Side-chain replacements in a minibinder against yeast uS10

The target is small ribosomal subunit protein uS10 from Saccharomyces cerevisiae.

Target sequence: SDFQKEKVEEQEQQQQQIIKIRITLTSTKVKQLENVSSNIVKNAEQHNLVKKGPVRLPTKVLKISTRKTPNGEGSKTWETYEMRIHKRYIDLEAPVQIVKRITQITIEPGVDVEVVVASN

Starting binder sequence: DNLELLKEEEEDDEDKDYRRKTYIYRYRDKNGRIIIYTLTIETDKKTGKIILRLEKYNVKTGDEARLVIKFDKNGRIFLTDKSPEELLRYFVIQ

Here is the predicted structure of the unmutated complex.
């Protein structure tokens, strides 16, 4: 009847809605970051998705100073280690079914991926 | 392939703003590669937002990869009716 049809349409509408997704990629390895970013863009273009980005965020530089001798014996000298953390985001508008494709291609060693899924 | 649950933990302390369930699985693919997957489902008690934390560890190479998926209150519908194994297969395992 009309009641059962209305329920089915409501569930399908929730499953088929276009949702806003922000994918944030963070890595110390710029080449791997670019590879993941490129794969996401390619996937979005193949599905004709609305996209913005990739947007490069400012690189975070961390400096870690340690003593060259762990017990402090000898000259008081320091080594400074520098780590550069690269970060980018990509905004997409996609049906929910596409989210799994994106997550499956983005999980890669050396790249931390954050996906924010917000319906309306 | 084969996905085996190794450990399951739950944190639901009254004085914390979140509930957290952690599942650790051993995955063995067709080539015999062994991957340890850790799935953490964290629910914010105040807002209803859900954070999925997925970690992939290759026991042979030592490679690690991390994925965090955050769902707002309206987006959590994607998680209903899915077991932890189904979530891993849906988001991470091909």
């Amino acid at each position: 009847s009309d009641f059962q049809k209305e329920k089915v349409e409501e569930q399908e509408q929730q499953q088929q809605q276009i949702i806003k997704i922000r994918i944030t990629l963070t890595s110390t390895k710029v080449k791997q970051l670019e590879n993941v970013s490129s794969n996401i863009v390619k996937n979005a273009e193949q599905h004709n998705l609305v996209k913005k980005g990739p947007v490069r965020l400012p690189t975070k530089v961390l400096k870690i100073s340690t003593r060259k001798t762990p017990n402090g014996e000898g000259s008081k000298t320091w080594e400074t280690y520098e780590m550069r953390i690269h970060k980018r985001y990509i905004d997409l508008e996609a049906p929910v079914q596409i989210v799994k494709r994106i997550t499956q291609i983005t999980i890669e060693p050396g790249v931390d991926v954050e996906v924010v899924v917000a319906s309306n | 392939d084969n996905l085996e649950l190794l450990k399951e933990e739950e944190e639901d302390d009254e004085d914390k703003d979140y509930r957290r369930k952690t599942y650790i699985y051993r995955y063995r693919d067709k080539n015999g590669r062994i991957i340890i997957y850790t799935l953490t489902i964290e629910t914010d008690k105040k807002t209803g937002k859900i954070i999925l934390r997925l970690e992939k560890y290759n026991v042979k190479t030592g490679d690690e990869a991390r994925l965090v998926i955050k769902f707002d209150k309206n987006g959590r519908i994607f998680l209903t009716d899915k077991s932890p194994e189904e979530l891993l297969r849906y988001f991470v395992i091909q």

All structures and binding effects described here are computed predictions, and none has been measured.

The first variant is K56M/V68Y. Binder Lys56 rests against target Ile107, while binder Val68 pairs its strand backbone with target Val113 and Val115. Relative to the start, predicted binding is about unchanged, so the starting sequence remains the working design. Met56 still meets target Ile107, and Tyr68 keeps the pairing and reaches target Glu114. Position 56 apparently does not need its charge.

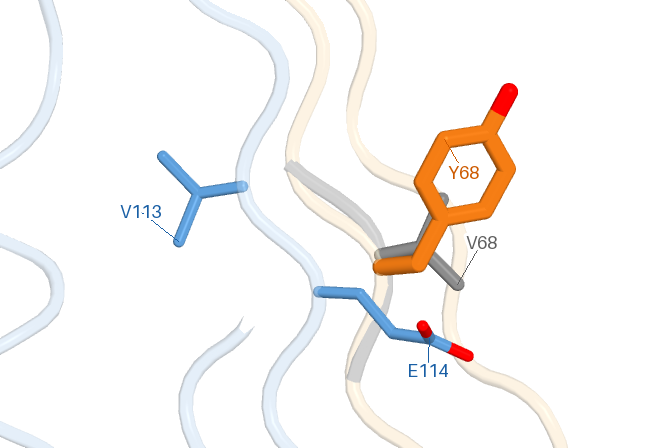
V68Y, with the old side chain in gray, the new one in orange, and target Val113 and Glu114 in blue. Throughout, dashed lines are the polar contacts of just the one model drawn; the discussion ignores those that don't recur across predictions.

N74S shortens an asparagine in the binder's first helix that only grazes target Ser119. The replacement is predicted to make little difference to binding. Ser74 forms a hydrogen bond to that serine, which may simply take the place of one to water.

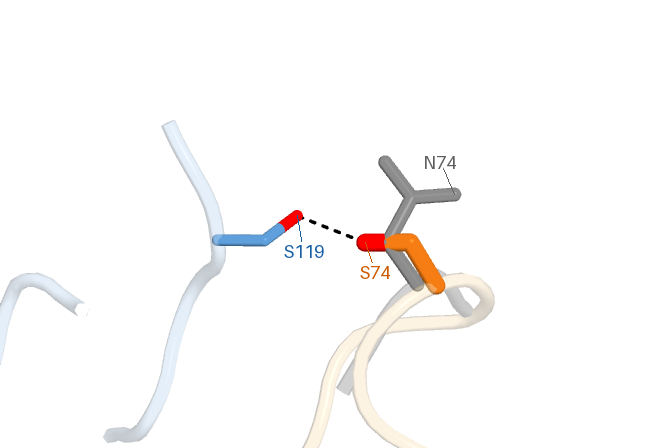
N74S beside target Ser119.

In R66N/V68K/Y90Q, binder Arg66 and Val68 start out paired with the target strand, while Tyr90, in the second helix, lies against target Lys100 and bonds through its backbone to Gln104. Computed affinity turns out about the same. Asn66 loses its pairing, Lys68 adds contact with target Glu114, and Gln90 bonds to the backbone of target Lys100. Gains and losses may cancel.

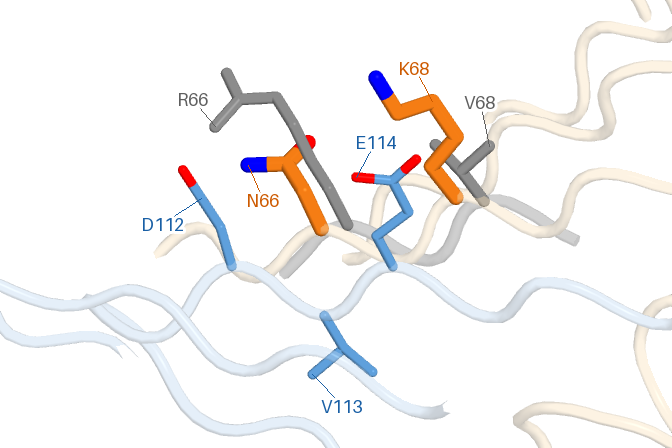
V68K and R66N with target Asp112, Val113 and Glu114.

V92S replaces a valine in the binder's second helix that leans on target Ile107. Following this replacement, the complex shows impaired predicted binding. Ser92 hardly reaches target Ile107 or Gln104, and a small polar group is probably a poor cover for the isoleucine.

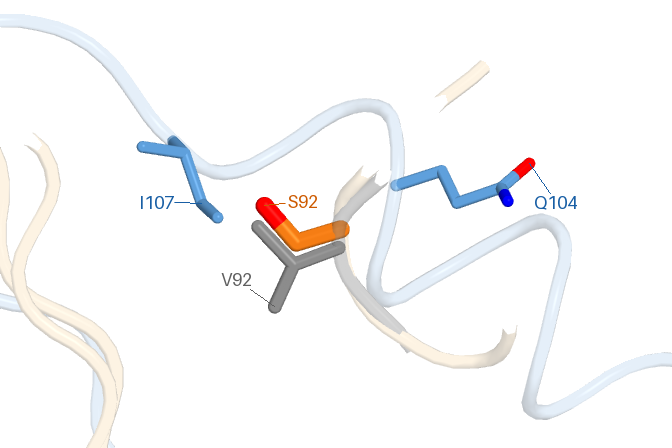
V92S with target Gln104 and Ile107.

L67T/I69V/Y90W changes binder Tyr90 and two strand residues: Leu67, which sits among target Thr103, Ile107 and Val113, and Ile69, which touches target Val115. Against the working design, predicted binding deteriorates sharply. Thr67 no longer reaches target Thr103, although Val69 keeps its partner and Trp90 adds packing against target Gln104. Thinning the hydrophobic core of the interface is a likely cause, but no replacement is isolated.

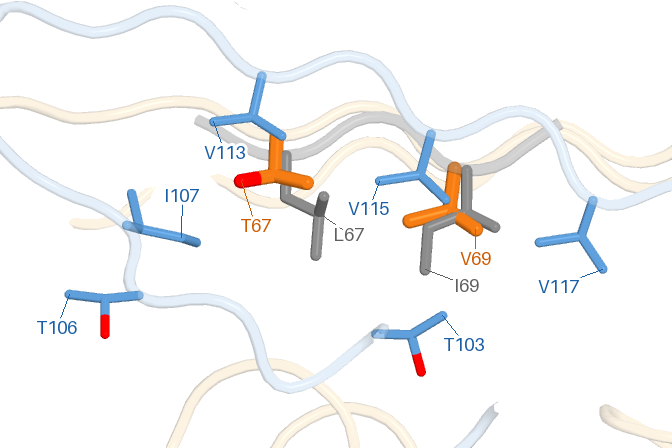
L67T and I69V with target Thr103, Thr106, Ile107, Val113, Val115 and Val117.

K70W/R89Q alters binder Lys70, which lies across target Glu114 and Val116 and forms a salt bridge with the glutamate, and binder Arg89, which brushes target Gln104. The pair is predicted to make the binder bind worse. Trp70 keeps the packing and strand pairing, and the Gln89 backbone bonds to target Gln104. The salt bridge gives way to a hydrogen bond, plausibly a poor trade.

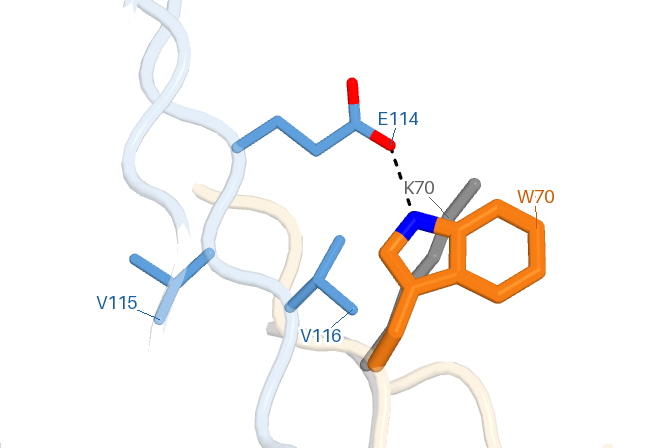
K70W with target Glu114, Val115 and Val116.

L67H/K70W/G75Y replaces the binder's core leucine, its salt-bridging lysine and a glycine that skims target Ser119. Computed affinity turns out far lower. No reliable bound arrangement emerges, so contacts cannot explain the result. A polar histidine among hydrophobic neighbours is one suspect, alongside the lost charge and added bulk.

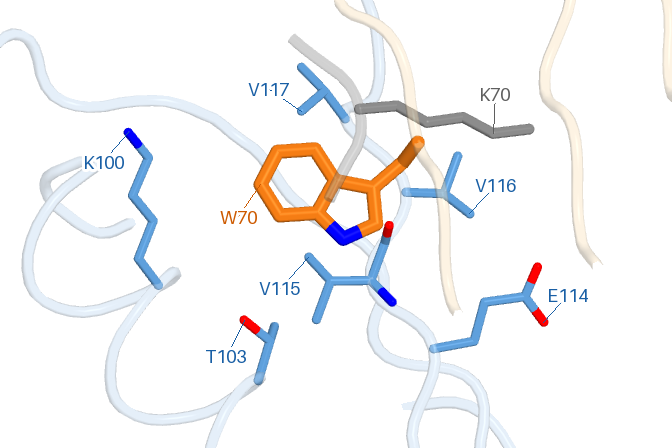
K70W with target Lys100, Thr103, Glu114, Val115, Val116 and Val117.

D72E/F78I changes binder Asp72, a loop residue whose backbone pairs with target Val117, and binder Phe78, which touches target Val96 from the first helix. The complex shows essentially unchanged predicted binding. Glu72 adds packing against target Val116, while Ile78 has no lasting contact, so the two may offset each other.

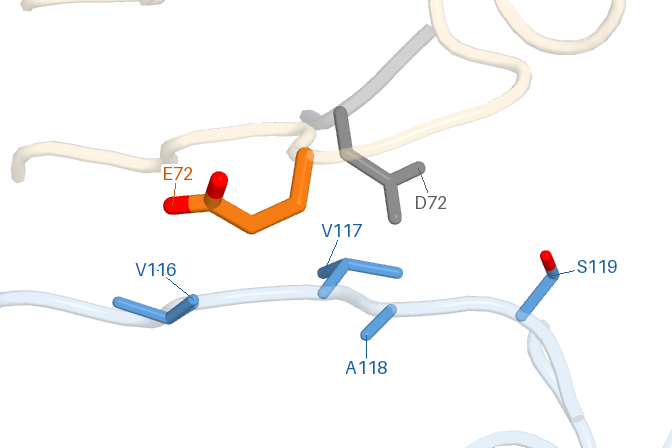
D72E with target Val116, Val117, Ala118 and Ser119.

V68T/I77F replaces the binder's strand-paired Val68 and its Ile77, which has no consistent target partner. Relative to the working design, predicted binding improves slightly, and both replacements are carried forward. Thr68 keeps the pairing and touches target Glu114, while Phe77 reaches target Gln14. Either contact could supply the small gain.

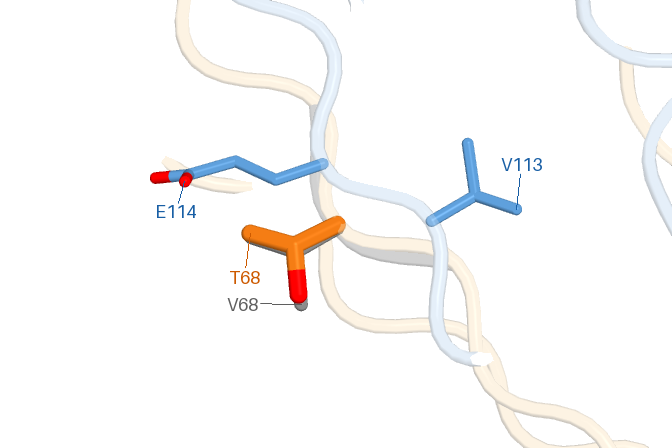
V68T with target Val113 and Glu114.

T68V restores valine where binder Thr68 pairs with the target strand and touches Glu114. The binder is predicted to bind about as well, and the working design keeps threonine. Valine makes the same contacts here, which hints that Phe77 contributes more to the preceding gain.

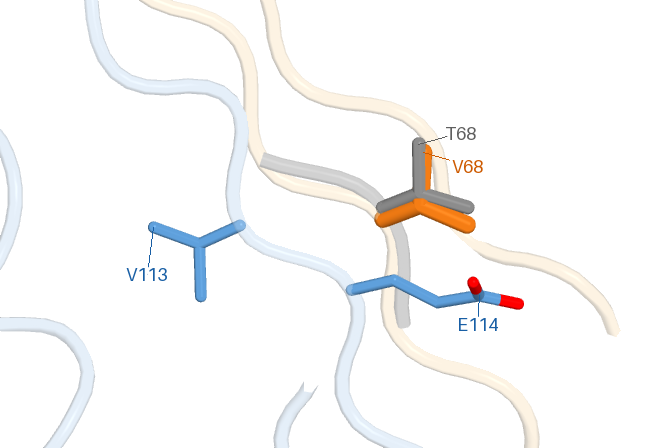
T68V with target Val113 and Glu114.

D63E/Y90F lengthens binder Asp63, next to target Pro109, and removes the hydroxyl from binder Tyr90, next to target Lys100. Modelled affinity turns out lower. Both new residues keep the old partners, so the contacts do not explain the decline.

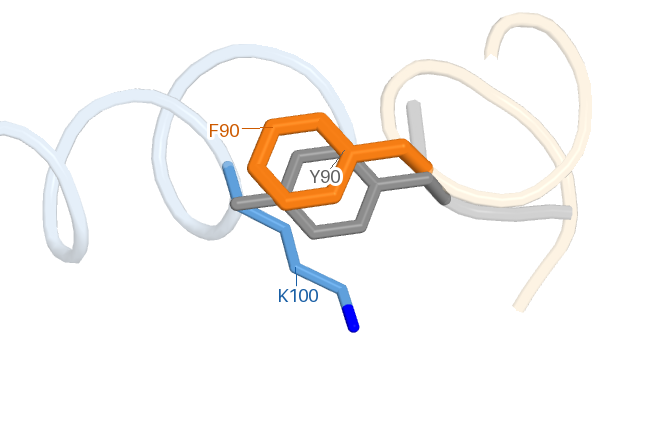
Y90F beside target Lys100.

D72L replaces the binder's loop aspartate, which in the working design hydrogen-bonds to the side chain and backbone of target Ser119. The complex shows slightly improved predicted binding, and Leu72 is kept. It gives up those bonds, lies against target Val116 and Ala118, and pairs its backbone with Val117. This nonpolar stretch of the target probably suits leucine better than a carboxylate.

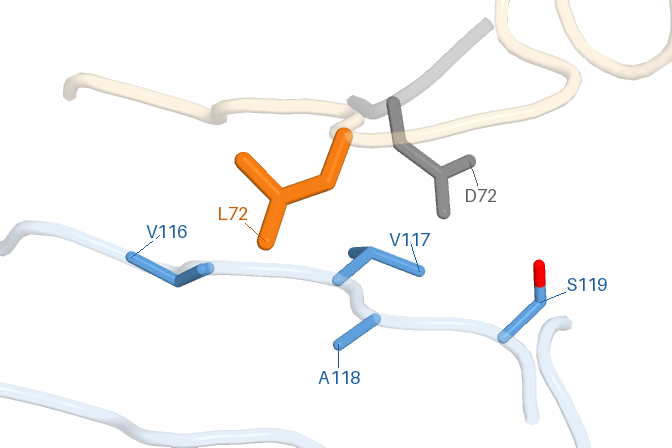
D72L with target Val116, Val117, Ala118 and Ser119.

G75A/F78I/Y90F involves both binder helices. Gly75 has no stable contact, Phe78 touches target Val96, and Tyr90 lies on target Lys100. Predicted binding improves, and this variant becomes the working design. Ala75 meets target Val117 and Ala118, Ile78 meets target Ile19 and Val96, and Phe90 adds target Val96 to its partners. Broader hydrophobic packing is the likely reason. F78I and Y90F bring no gain in their earlier combinations, so the benefit may depend on Ala75 or on the three fitting together.

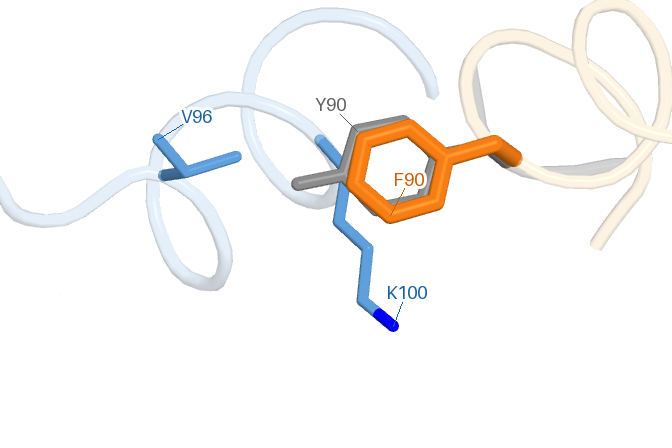
Y90F with target Val96 and Lys100, the old binder laid onto the new pose.

L72I/I78T changes binder Leu72, against target Val116 and Ala118, and binder Ile78, against target Ile19 and Val96. Computed affinity turns out much lower. Ile72 loses target Val116, and Thr78 holds neither former partner. Branching nearer the backbone at 72 and a smaller, polar group at 78 could both loosen the packing.

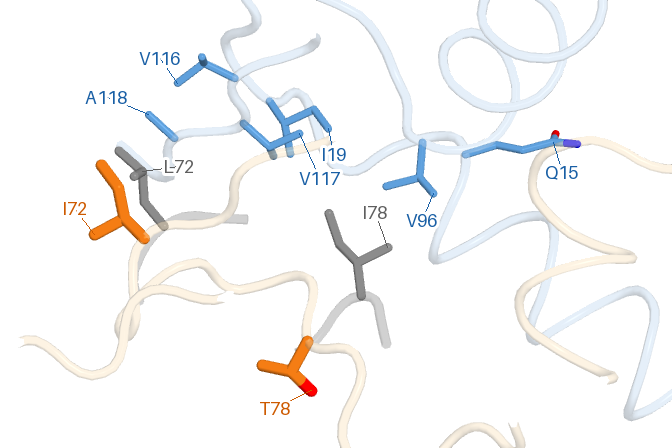
L72I and I78T with target Gln15, Ile19, Val96, Val116, Val117 and Ala118.

A65L/T68N alters binder Ala65, which nestles against the target loop at Ile107, Glu108 and Pro109, and binder Thr68, beside target Glu114. Following these replacements, the complex shows impaired predicted binding. Leu65 finds no new partner, Asn68 loses target Glu114, and binder Lys70 loses its salt bridge. Crowding at the loop or the lost charge pair may be responsible.

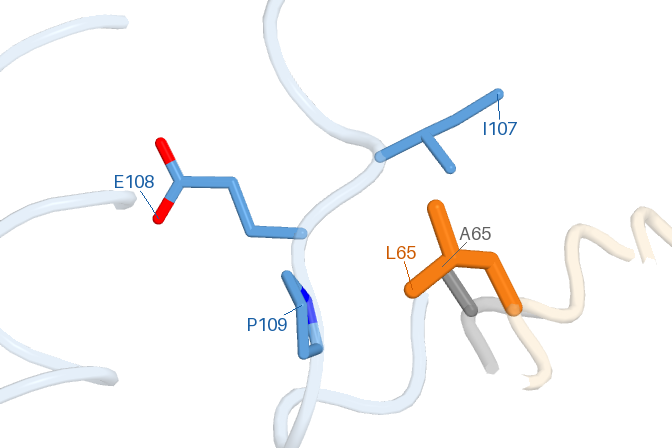
A65L with target Ile107, Glu108 and Pro109.

T80V replaces a binder loop threonine with no persistent target contact. Relative to the working design, predicted binding stays about level. Val80 finds no steady partner either, which probably explains the indifference.

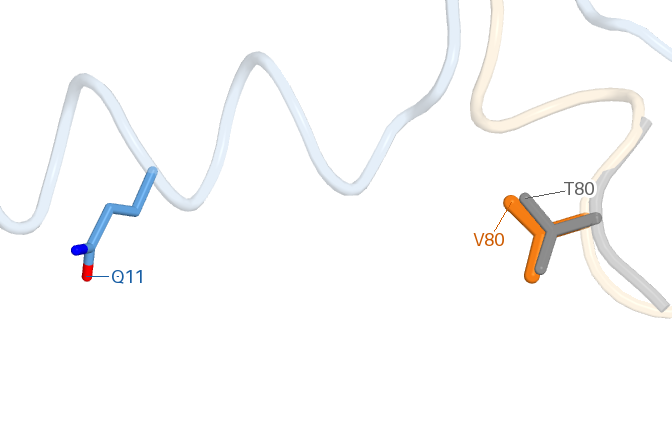
T80V with target Gln11.

K70I/I78T/T80S changes that same loop threonine along with binder Lys70, bridged to target Glu114, and binder Ile78, against target Ile19 and Val96. The set is predicted to make the binder bind worse. Ile70 preserves the packing but cannot form a salt bridge, Thr78 retains only target Val96, and Ser80 stays unengaged. The losses at 70 and 78 echo earlier variants, and either could account for the decline.

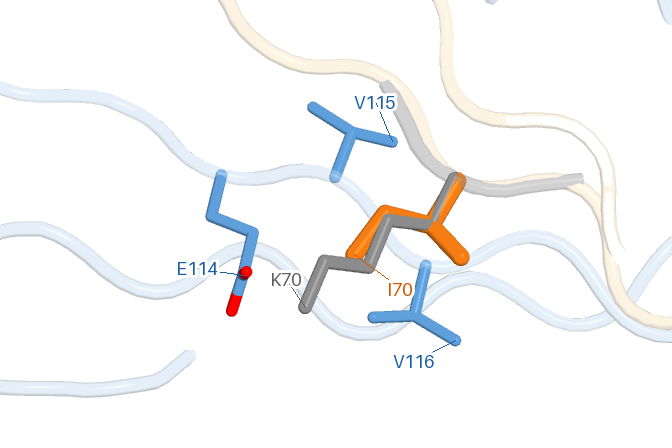
K70I with target Glu114, Val115 and Val116.

A65Y/N74L/K82Q replaces binder Ala65 at the target loop, Asn74, now bonded to the backbone of target Ser119, and Lys82, which has no regular partner. Modelled affinity turns out far lower. Tyr65 touches the same loop residues, Leu74 loses the hydrogen bond, and Gln82 remains unengaged. Binder Leu67, Ile78 and Phe90 also lose hydrophobic contacts, as though the bulky ring shifts the binder, although the lost bond may matter too.

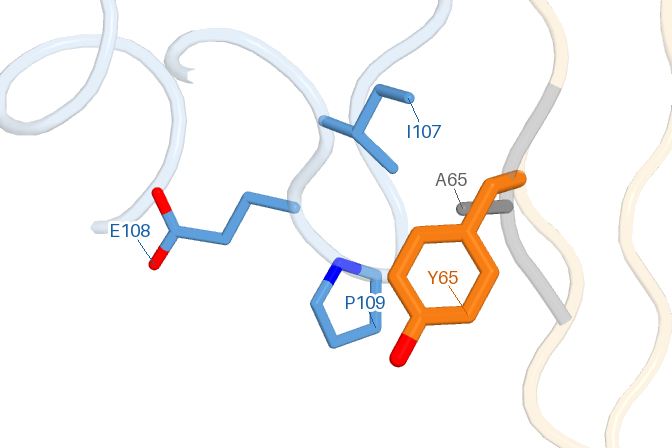
A65Y with target Ile107, Glu108 and Pro109.

E55I/D63E/T80R changes binder Asp63, against target Pro109, and binder Glu55 and Thr80, neither in steady contact with the target. The complex shows improved predicted binding, and all three are kept. Glu63 still touches target Pro109, while Ile55 and Arg80 gain no stable partner, so the contacts leave the gain unexplained. Reduced negative charge or a steadier binder strand around Ile55 might contribute.

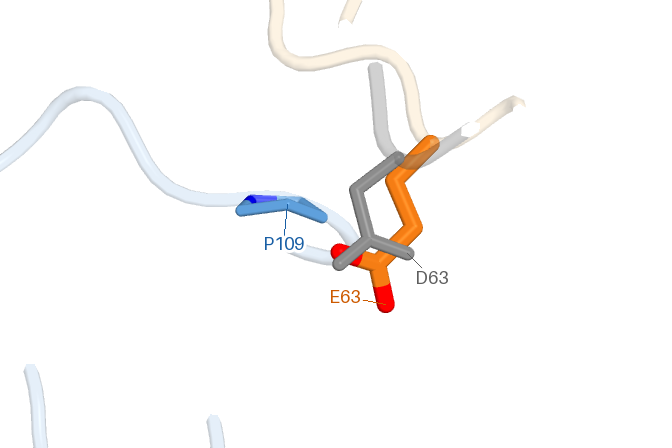
D63E beside target Pro109.

This variant is the best overall and is predicted to bind far better than the start, with a confidently modelled interface. It carries E55I/D63E/V68T/D72L/G75A/I77F/F78I/T80R/Y90F.

Final binder sequence: DNLELLKEEEEDDEDKDYRRKTYIYRYRDKNGRIIIYTLTIETDKKTGKIILRLIKYNVKTGEEARLTIKFLKNARFILRDKSPEELLRFFVIQ

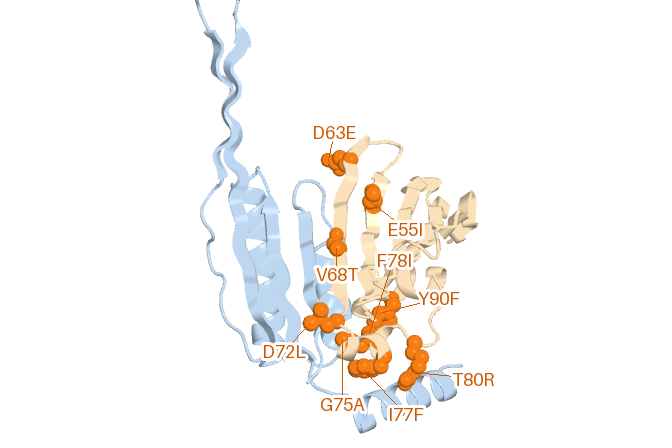
The whole final complex, with the target in pale blue, the binder in pale orange and side chains that differ from the start as orange spheres.

The predictions favor a binder that pairs its backbone at 68, 70 and 72 with target Val113, Val115 and Val117, and surrounds that pairing with well-fitted hydrophobic side chains. Binder Leu67, Ile69 and Phe71 cover those valines, Leu72 and Ala75 cover the strand's end, Ile78 and Phe90 meet target Val96, and Phe91 and Val92 meet target Thr103 and Ile107. The favored design also keeps a small residue at 65, a positive Lys70 opposite target Glu114, and a hydrogen-bonding residue at 74 near target Ser119. Position 68, which works mainly through its backbone, tolerates several side chains.

The predictions argue against small or polar residues at binder positions 67, 78 and 92, bulk at 65, and loss of the charge at 70. Of these cautions, only the one at 92 rests on a single replacement, and the others are inferred from combinations.